# Mutations in a minibinder against a Bacillota acyltransferase

The starting design was an 82-residue minibinder, modelled with two of its strands paired against strands of an acyltransferase from Bacillota.

Target sequence: MRIGFSDVGTIDVREKKTIWDNQGEIVLNGTIDIGAGSRISNKGHLVFGNNVHFTANADIICHKKIEFGEENLISWDCLFMDTDFHKVYSIKNLEKQLNEPKPIYIGKNVWIGCRCTILKGSSIEGESIVAAGTTISKKYMDRNIIIGSNNKILKQQITWRF

Starting design: GYHITLPSRGDVLLILPGGFRVEIDVRPADEDDDDRFLVDVRVRNRRRDIDDRIRKTIRNGETLPVPLDDDVPPYNIRVLRR

The predicted pose of the binder on its target:
Amino acid sequence: MRIGFSDVGTIDVREKKTIWDNQGEIVLNGTIDIGAGSRISNKGHLVFGNNVHFTANADIICHKKIEFGEENLISWDCLFMDTDFHKVYSIKNLEKQLNEPKPIYIGKNVWIGCRCTILKGSSIEGESIVAAGTTISKKYMDRNIIIGSNNKILKQQITWRF
Amino acid sequence: GYHITLPSRGDVLLILPGGFRVEIDVRPADEDDDDRFLVDVRVRNRRRDIDDRIRKTIRNGETLPVPLDDDVPPYNIRVLRR
């Protein structure tokens, strides 16, 4: 595992401490780059495939399960969160929590643009792009797509390269 | 044990199961030397009454084992220049 490296010229490795807070299970299936200023808080099951790269300032909050497939590029300032932290209950049944943590799945060969937010229950099948500044909150079953604002598929039948 | 690679300048906090906190600071041993790094590690655990410090100069690509406690696998720290 590589941690605290920066490929972004505006990131000072001393300005924001890189934090690895693991109280659960983390599975590393190969080479992982956790860029400078990134903060991981895990008390669930967090899985990284081979050749997963977080450019800088990634925030990963895992209470249940977050899985990254192989060959993923996650640009700077992205947030992954499989929980809402606070509990929401039905007024009809105060014992029923409505917003339980839900898994996040990122498929193989996904490029996530900078400043994206990936919320609980989200899924990206693979071979796809999330445009910069996008919030993902649902399951995308298509491959080879570009996902953008308002949960829209912007393009289909695409590919990408480093 | 676990293997962690850090850059020539790094500031990392590990918060680990069993109450361990590991602070790791890496800097060049000399600003003109790109092959030697000062690695400063503090291992703390209040429940186990642990407050240990390791300060050592290592070469590029050299591994520094950092023991946490007798019953816990060590962390292996390596520095690679950018």

Binder strand 1 made backbone hydrogen bonds to target M1 and I3, and strand 2 made them to target T18, W20 and N22. Hydrophobic side chains lay along both pairings, while binder D11 and D25 formed salt bridges with target K17 and R14, respectively. All structures and effects on binding described here were computed predictions, not measurements. Each variant was built on the working design, meaning the best so far, and compared with it.

## P7M/V12H

Binder P7, in strand 1, rested against target G4 and F5, and binder V12, in strand 2, against target I3. Checked in silico, P7M/V12H looked like a large downgrade. The variant could not be placed on the target with confidence. A polar histidine may have suited the hydrophobic target I3 poorly, but losing the rigid proline could also have been responsible.

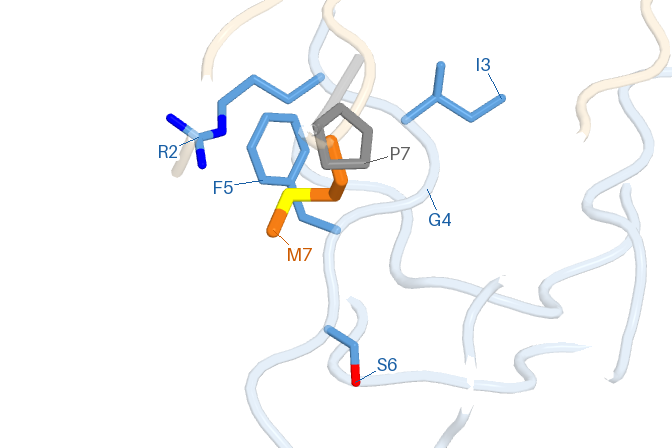
P7M laid onto the earlier design's pose near target G4 and F5, with the old side chain gray, the new one orange and target residues blue. Each close-up shows one of several predicted models, with close polar atoms joined by dashes; the text follows the consensus of the predictions, so the two can differ.

## L13Q

Binder L13, in strand 2, lay against target K17 and I19, its backbone bonded to target T18 and W20. L13Q was predicted to be unfavorable for binding. Glutamine kept the backbone bonds and target K17 but lost target I19, suggesting that a polar amide was a poor partner for that hydrocarbon side chain. New contacts from binder R82 to target F5 and D7 did not compensate.

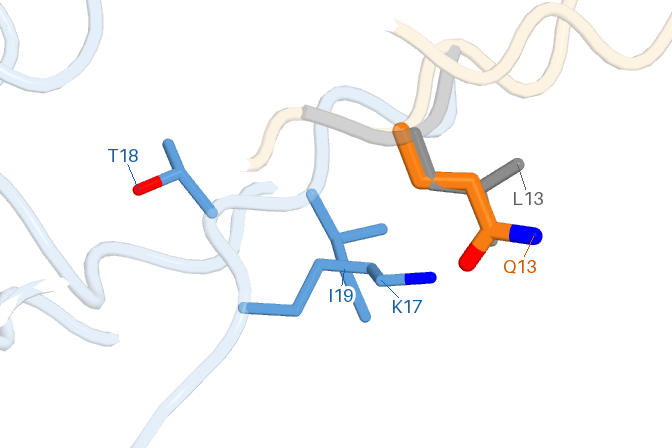
L13Q beside target K17, T18 and I19.

## L6F

L6F enlarged a strand 1 side chain that touched target I3. The mutation hurt predicted binding. Phenylalanine still reached target I3, but binder V12 exchanged that partner for target T18, and binder R9 came near the likewise positive target R14. The cost may have come from these neighboring shifts.

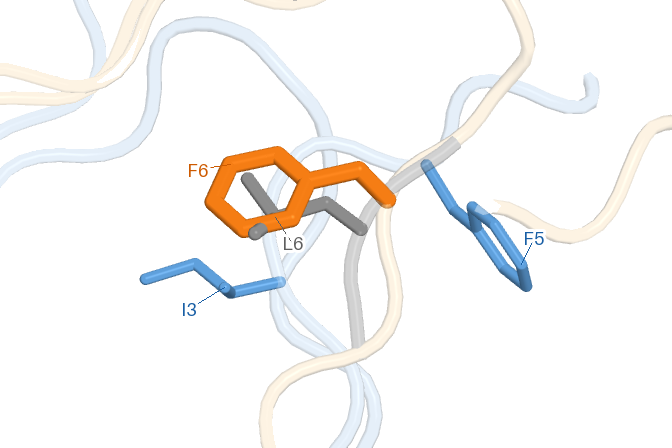
L6F with target I3 and F5.

## L13F

L13F put an aromatic ring where the binder's leucine met target K17 and I19. With it introduced, the computed affinity fell. Like glutamine, phenylalanine retained the backbone pairing and target K17 while losing target I19. Hydrophobicity alone therefore seemed insufficient, and leucine's branched shape probably mattered.

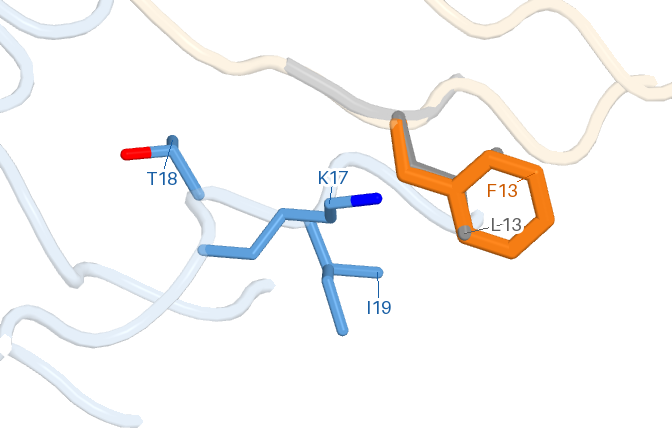
L13F near target K17, T18 and I19.

## G10K/L13N

In strand 2, binder G10 only grazed target R14, while binder L13 met target K17 and I19. Following G10K/L13N, the modelled complex was far less stable. No reliable binding arrangement emerged. Lysine may have repelled target R14, and the short, polar asparagine may have given up leucine's packing, but these effects were not separated.

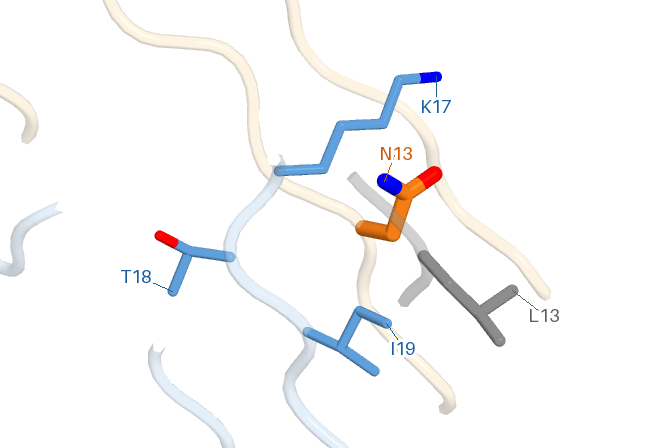
L13N with target K17, T18 and I19.

## H3N/L14M

Binder H3, in strand 1, shared a backbone hydrogen bond with target M1, and binder L14, in strand 2, leaned on target W20. Given H3N/L14M, the variant was expected to surpass the working design in binding, and it was carried forward. Both contacts persisted, while binder I15 lost its hydrogen bond to target Q23. Flexible methionine may have fitted the tryptophan ring better, but the contacts did not explain the gain, and neither mutation was tested alone.

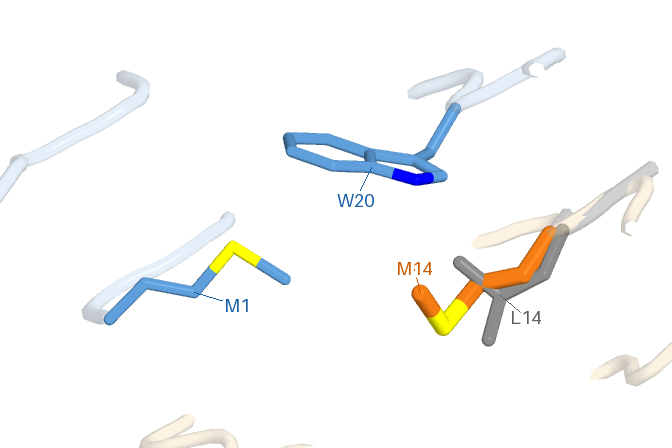
L14M beside target M1 and W20.

## N3Q/I4M/L6F

Along strand 1, binder N3 bonded to the backbone of target M1, binder I4 brushed target M1 and I3, and binder L6 contacted target I3. In silico, N3Q/I4M/L6F looked like a severe downgrade. The new methionine sat more closely against target M1 and I3, phenylalanine kept target I3, and binder V12 gained target T18, but position 3 lost its backbone bond. Frayed strand pairing was a plausible cause, alongside L6F, which had already fared poorly alone.

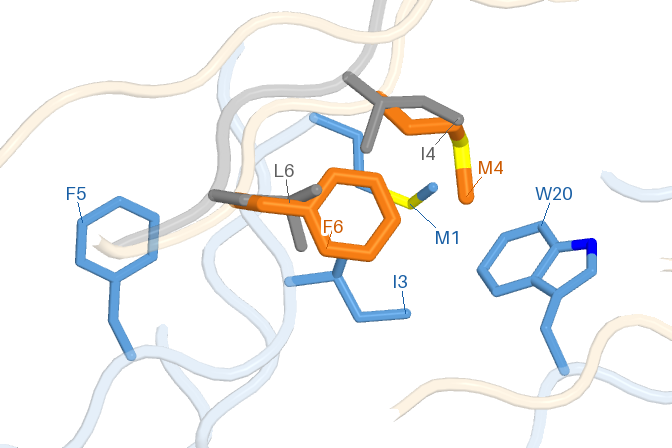
I4M and L6F among target M1, I3, F5 and W20.

## T5S/L6Y

Binder T5 paired with the backbone of target M1 and I3 and touched target R2 and F5, while its neighbor L6 met target I3. T5S/L6Y was predicted to be roughly neutral for binding and was not kept. Serine retained only the backbone bonds, and tyrosine stayed against target I3. Binder V12, L13 and D25 picked up contacts with target T18, I19 and R14, respectively, while binder P17 lost target N22. The gains and losses may have cancelled.

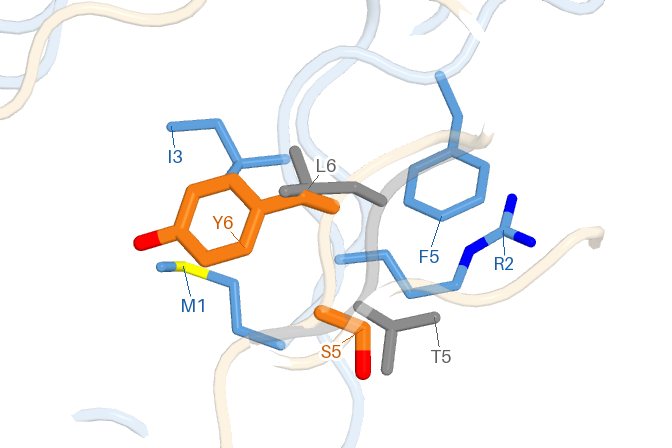
T5S and L6Y with target M1, R2, I3 and F5.

## P7I/D11S

P7I/D11S replaced the strand 1 proline against target G4 and F5 and the strand 2 aspartate that formed a salt bridge with target K17. The pair hurt modelled binding. Isoleucine held only target F5, and serine kept only the backbone bond to target T18. Binder T5 also lost target F5, while binder R9 gained target V13. Either the missing charge pair or the loosened strand 1 packing could have accounted for the decline.

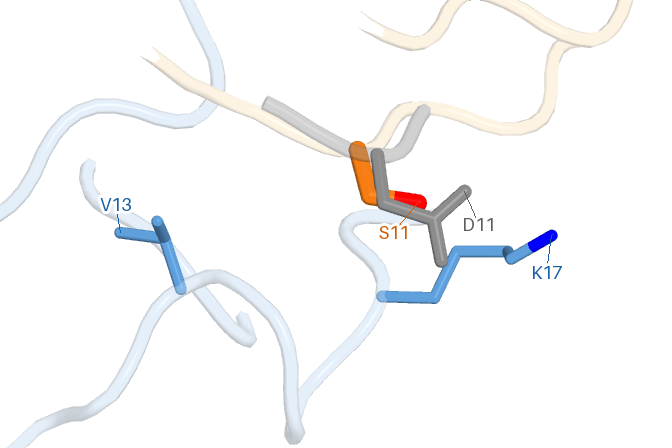
D11S near target V13 and K17.

## Y2M

Binder Y2, early in strand 1, lay against target M1 and W20. With Y2M introduced, the predicted affinity rose, and the mutation joined H3N/L14M in the working design. Methionine touched the same residues, so no new partner explained the gain. A nonpolar, nonaromatic chain may simply have settled into this hydrophobic patch more easily than tyrosine.

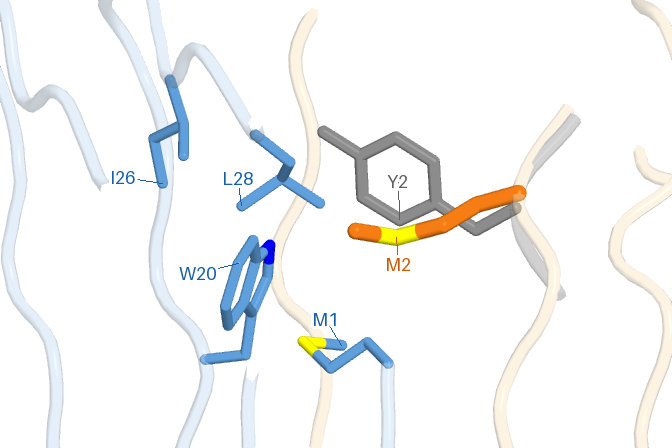
Y2M with target M1, W20, I26 and L28.

## M2L

The newly adopted binder M2 contacted target M1 and W20. Following M2L, the complex was computed to be about equally stable, and methionine stayed. Leucine kept target M1 but lost target W20, and a salt bridge from binder E23 to target K17 disappeared. Reaching the tryptophan from this position thus seemed dispensable, with either aliphatic side chain serving.

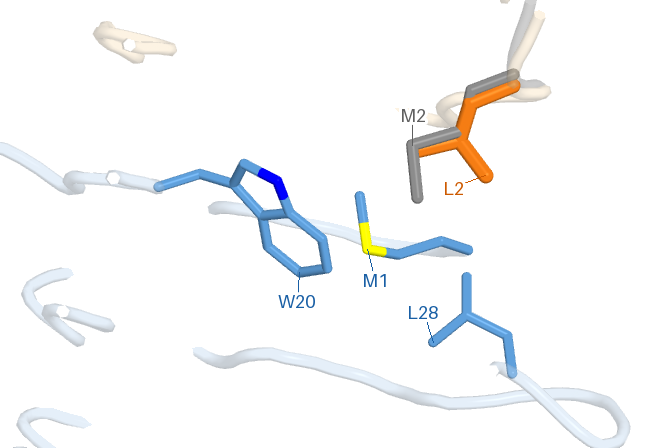
M2L beside target M1, W20 and L28.

## I15L

Binder I15, in strand 2, made backbone bonds to target W20 and N22 and rested against target D21. Given I15L, the variant was expected to roughly equal the working design in binding, and it was not adopted. Leucine preserved those contacts and restored the hydrogen bond to target Q23. This position probably worked mainly through its backbone, which both isomers supplied.

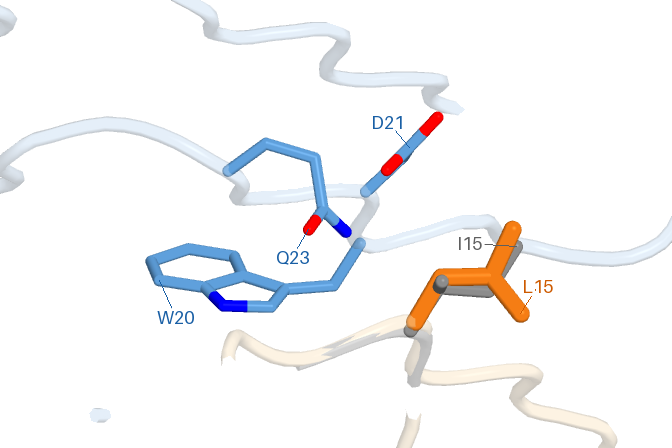
I15L near target W20, D21 and Q23.

## L6I/P7Y

Binder L6 now only skimmed target I3 and F5, while binder P7 remained against target G4 and F5. Checked computationally, L6I/P7Y looked like a major downgrade. Isoleucine had only slight contact with target I3. Tyrosine met target R2 and G4 and added a backbone bond to target I3, but both it and binder T5 were no longer seated against target F5. Losing that aromatic surface may have outweighed the new bond, although neither mutation was isolated.

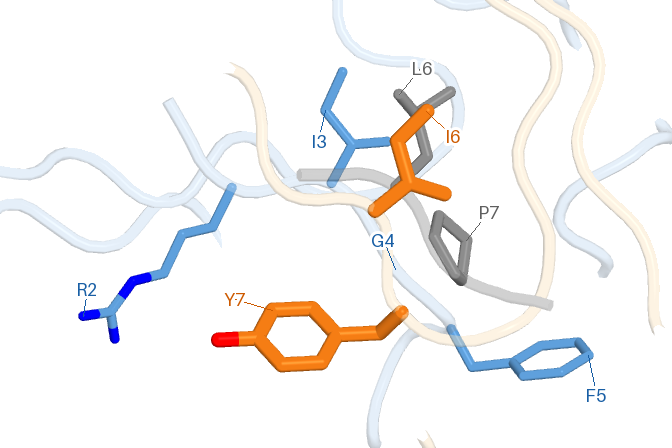
P7Y and L6I with target R2, I3, G4 and F5.

## T5H

Binder T5 touched target R2 and F5 while pairing with target M1 and I3. T5H was about neutral for predicted binding, so threonine remained. Histidine kept the backbone bonds and target R2 but lost target F5, as binder L6 closed onto target I3. Together with the serine variant, this suggested that the backbone mattered more here than the side chain.

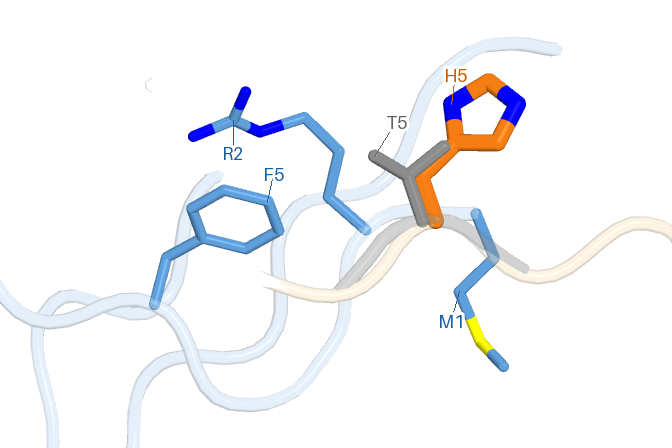
T5H beside target M1, R2 and F5.

## L6V/I58V/R82Q

Binder L6 lightly touched target I3 and F5, and binder I58, in strand 5, had no consistent target contact. The binder's terminal R82 met target F5 and formed a salt bridge with target D7, but also sat near the positive target R2. L6V/I58V/R82Q helped predicted binding, and all three mutations entered the working design.

The valines engaged the target no more than their predecessors had. Glutamine gave up the salt bridge, kept target F5, and lay against target S6, hydrogen bonding to its backbone. Binder I4 gained target M1, and the backbones of binder G10 and V26 bonded to target R14. Trading charge repulsion for a neutral hydrogen bond was a plausible benefit, but no single mutation could be credited.

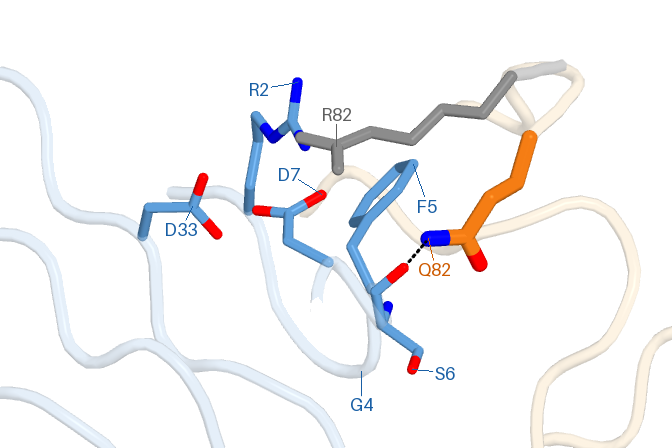
R82Q among target R2, F5, S6 and D7.

## I4H/L16K/Q82N

Binder I4 contacted target M1, binder L16 in strand 2 grazed target W20, N22 and Q23, and binder Q82 engaged target F5 and S6. With I4H/L16K/Q82N introduced, the computed affinity fell sharply. The binder's placement was too uncertain to assign contacts. Polar replacements at positions 4 and 16 may have disrupted hydrophobic packing, or asparagine may have been too short to reach target S6.

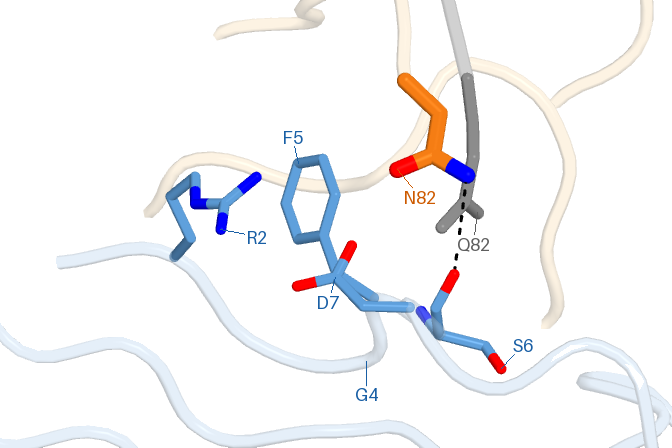
Q82N near target R2, F5, S6 and D7.

## Y2M/H3N/L6V/L14M/I58V/R82Q

The best design overall combined H3N/L14M, Y2M and L6V/I58V/R82Q. It was predicted to bind far better than the starting design, with a confidently modelled interface.

Final design: GMNITVPSRGDVLMILPGGFRVEIDVRPADEDDDDRFLVDVRVRNRRRDIDDRIRKTVRNGETLPVPLDDDVPPYNIRVLRQ

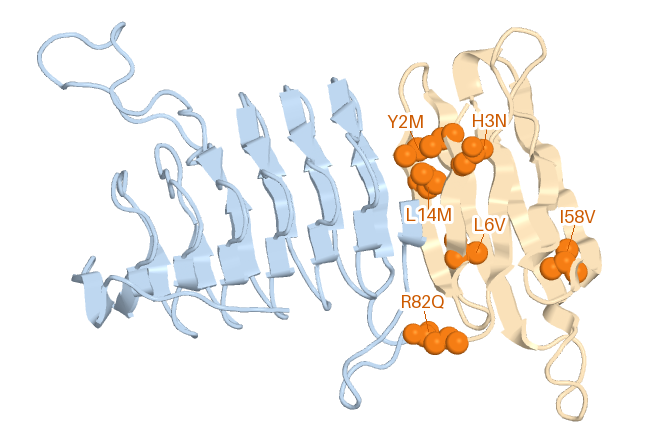
The whole final complex, with the target pale blue, the binder pale orange and side chains that differ from the start as orange spheres.

## What the predictions favored

The predictions favored a binder that paired with both target strands, through the backbones of binder positions 3 and 5 on one side and 11, 13 and 15 on the other. Positions 5 and 15 tolerated the replacements tried, all of which preserved that pairing.

The clearest side-chain preferences were leucine at binder position 13, beside target K17 and I19, and methionine or leucine at position 2, against target M1. Evidence from combined mutations was less direct. It supported binder P7 against target G4 and F5, binder D11 opposite target K17, and hydrophobic binder I4, V12 and M14 against target M1, I3 and W20. The best design also carried asparagine at position 3, a small valine at 6, and a neutral glutamine at 82 that reached the backbone of target S6.

The predictions disfavored glutamine or phenylalanine at binder position 13 and phenylalanine at 6, although tyrosine at 6 was tolerated alongside T5S. Every combination that replaced binder P7, made position 4 or 12 polar, or put lysine at 10 or 16 also lowered predicted binding, so those changes looked best avoided until tested singly.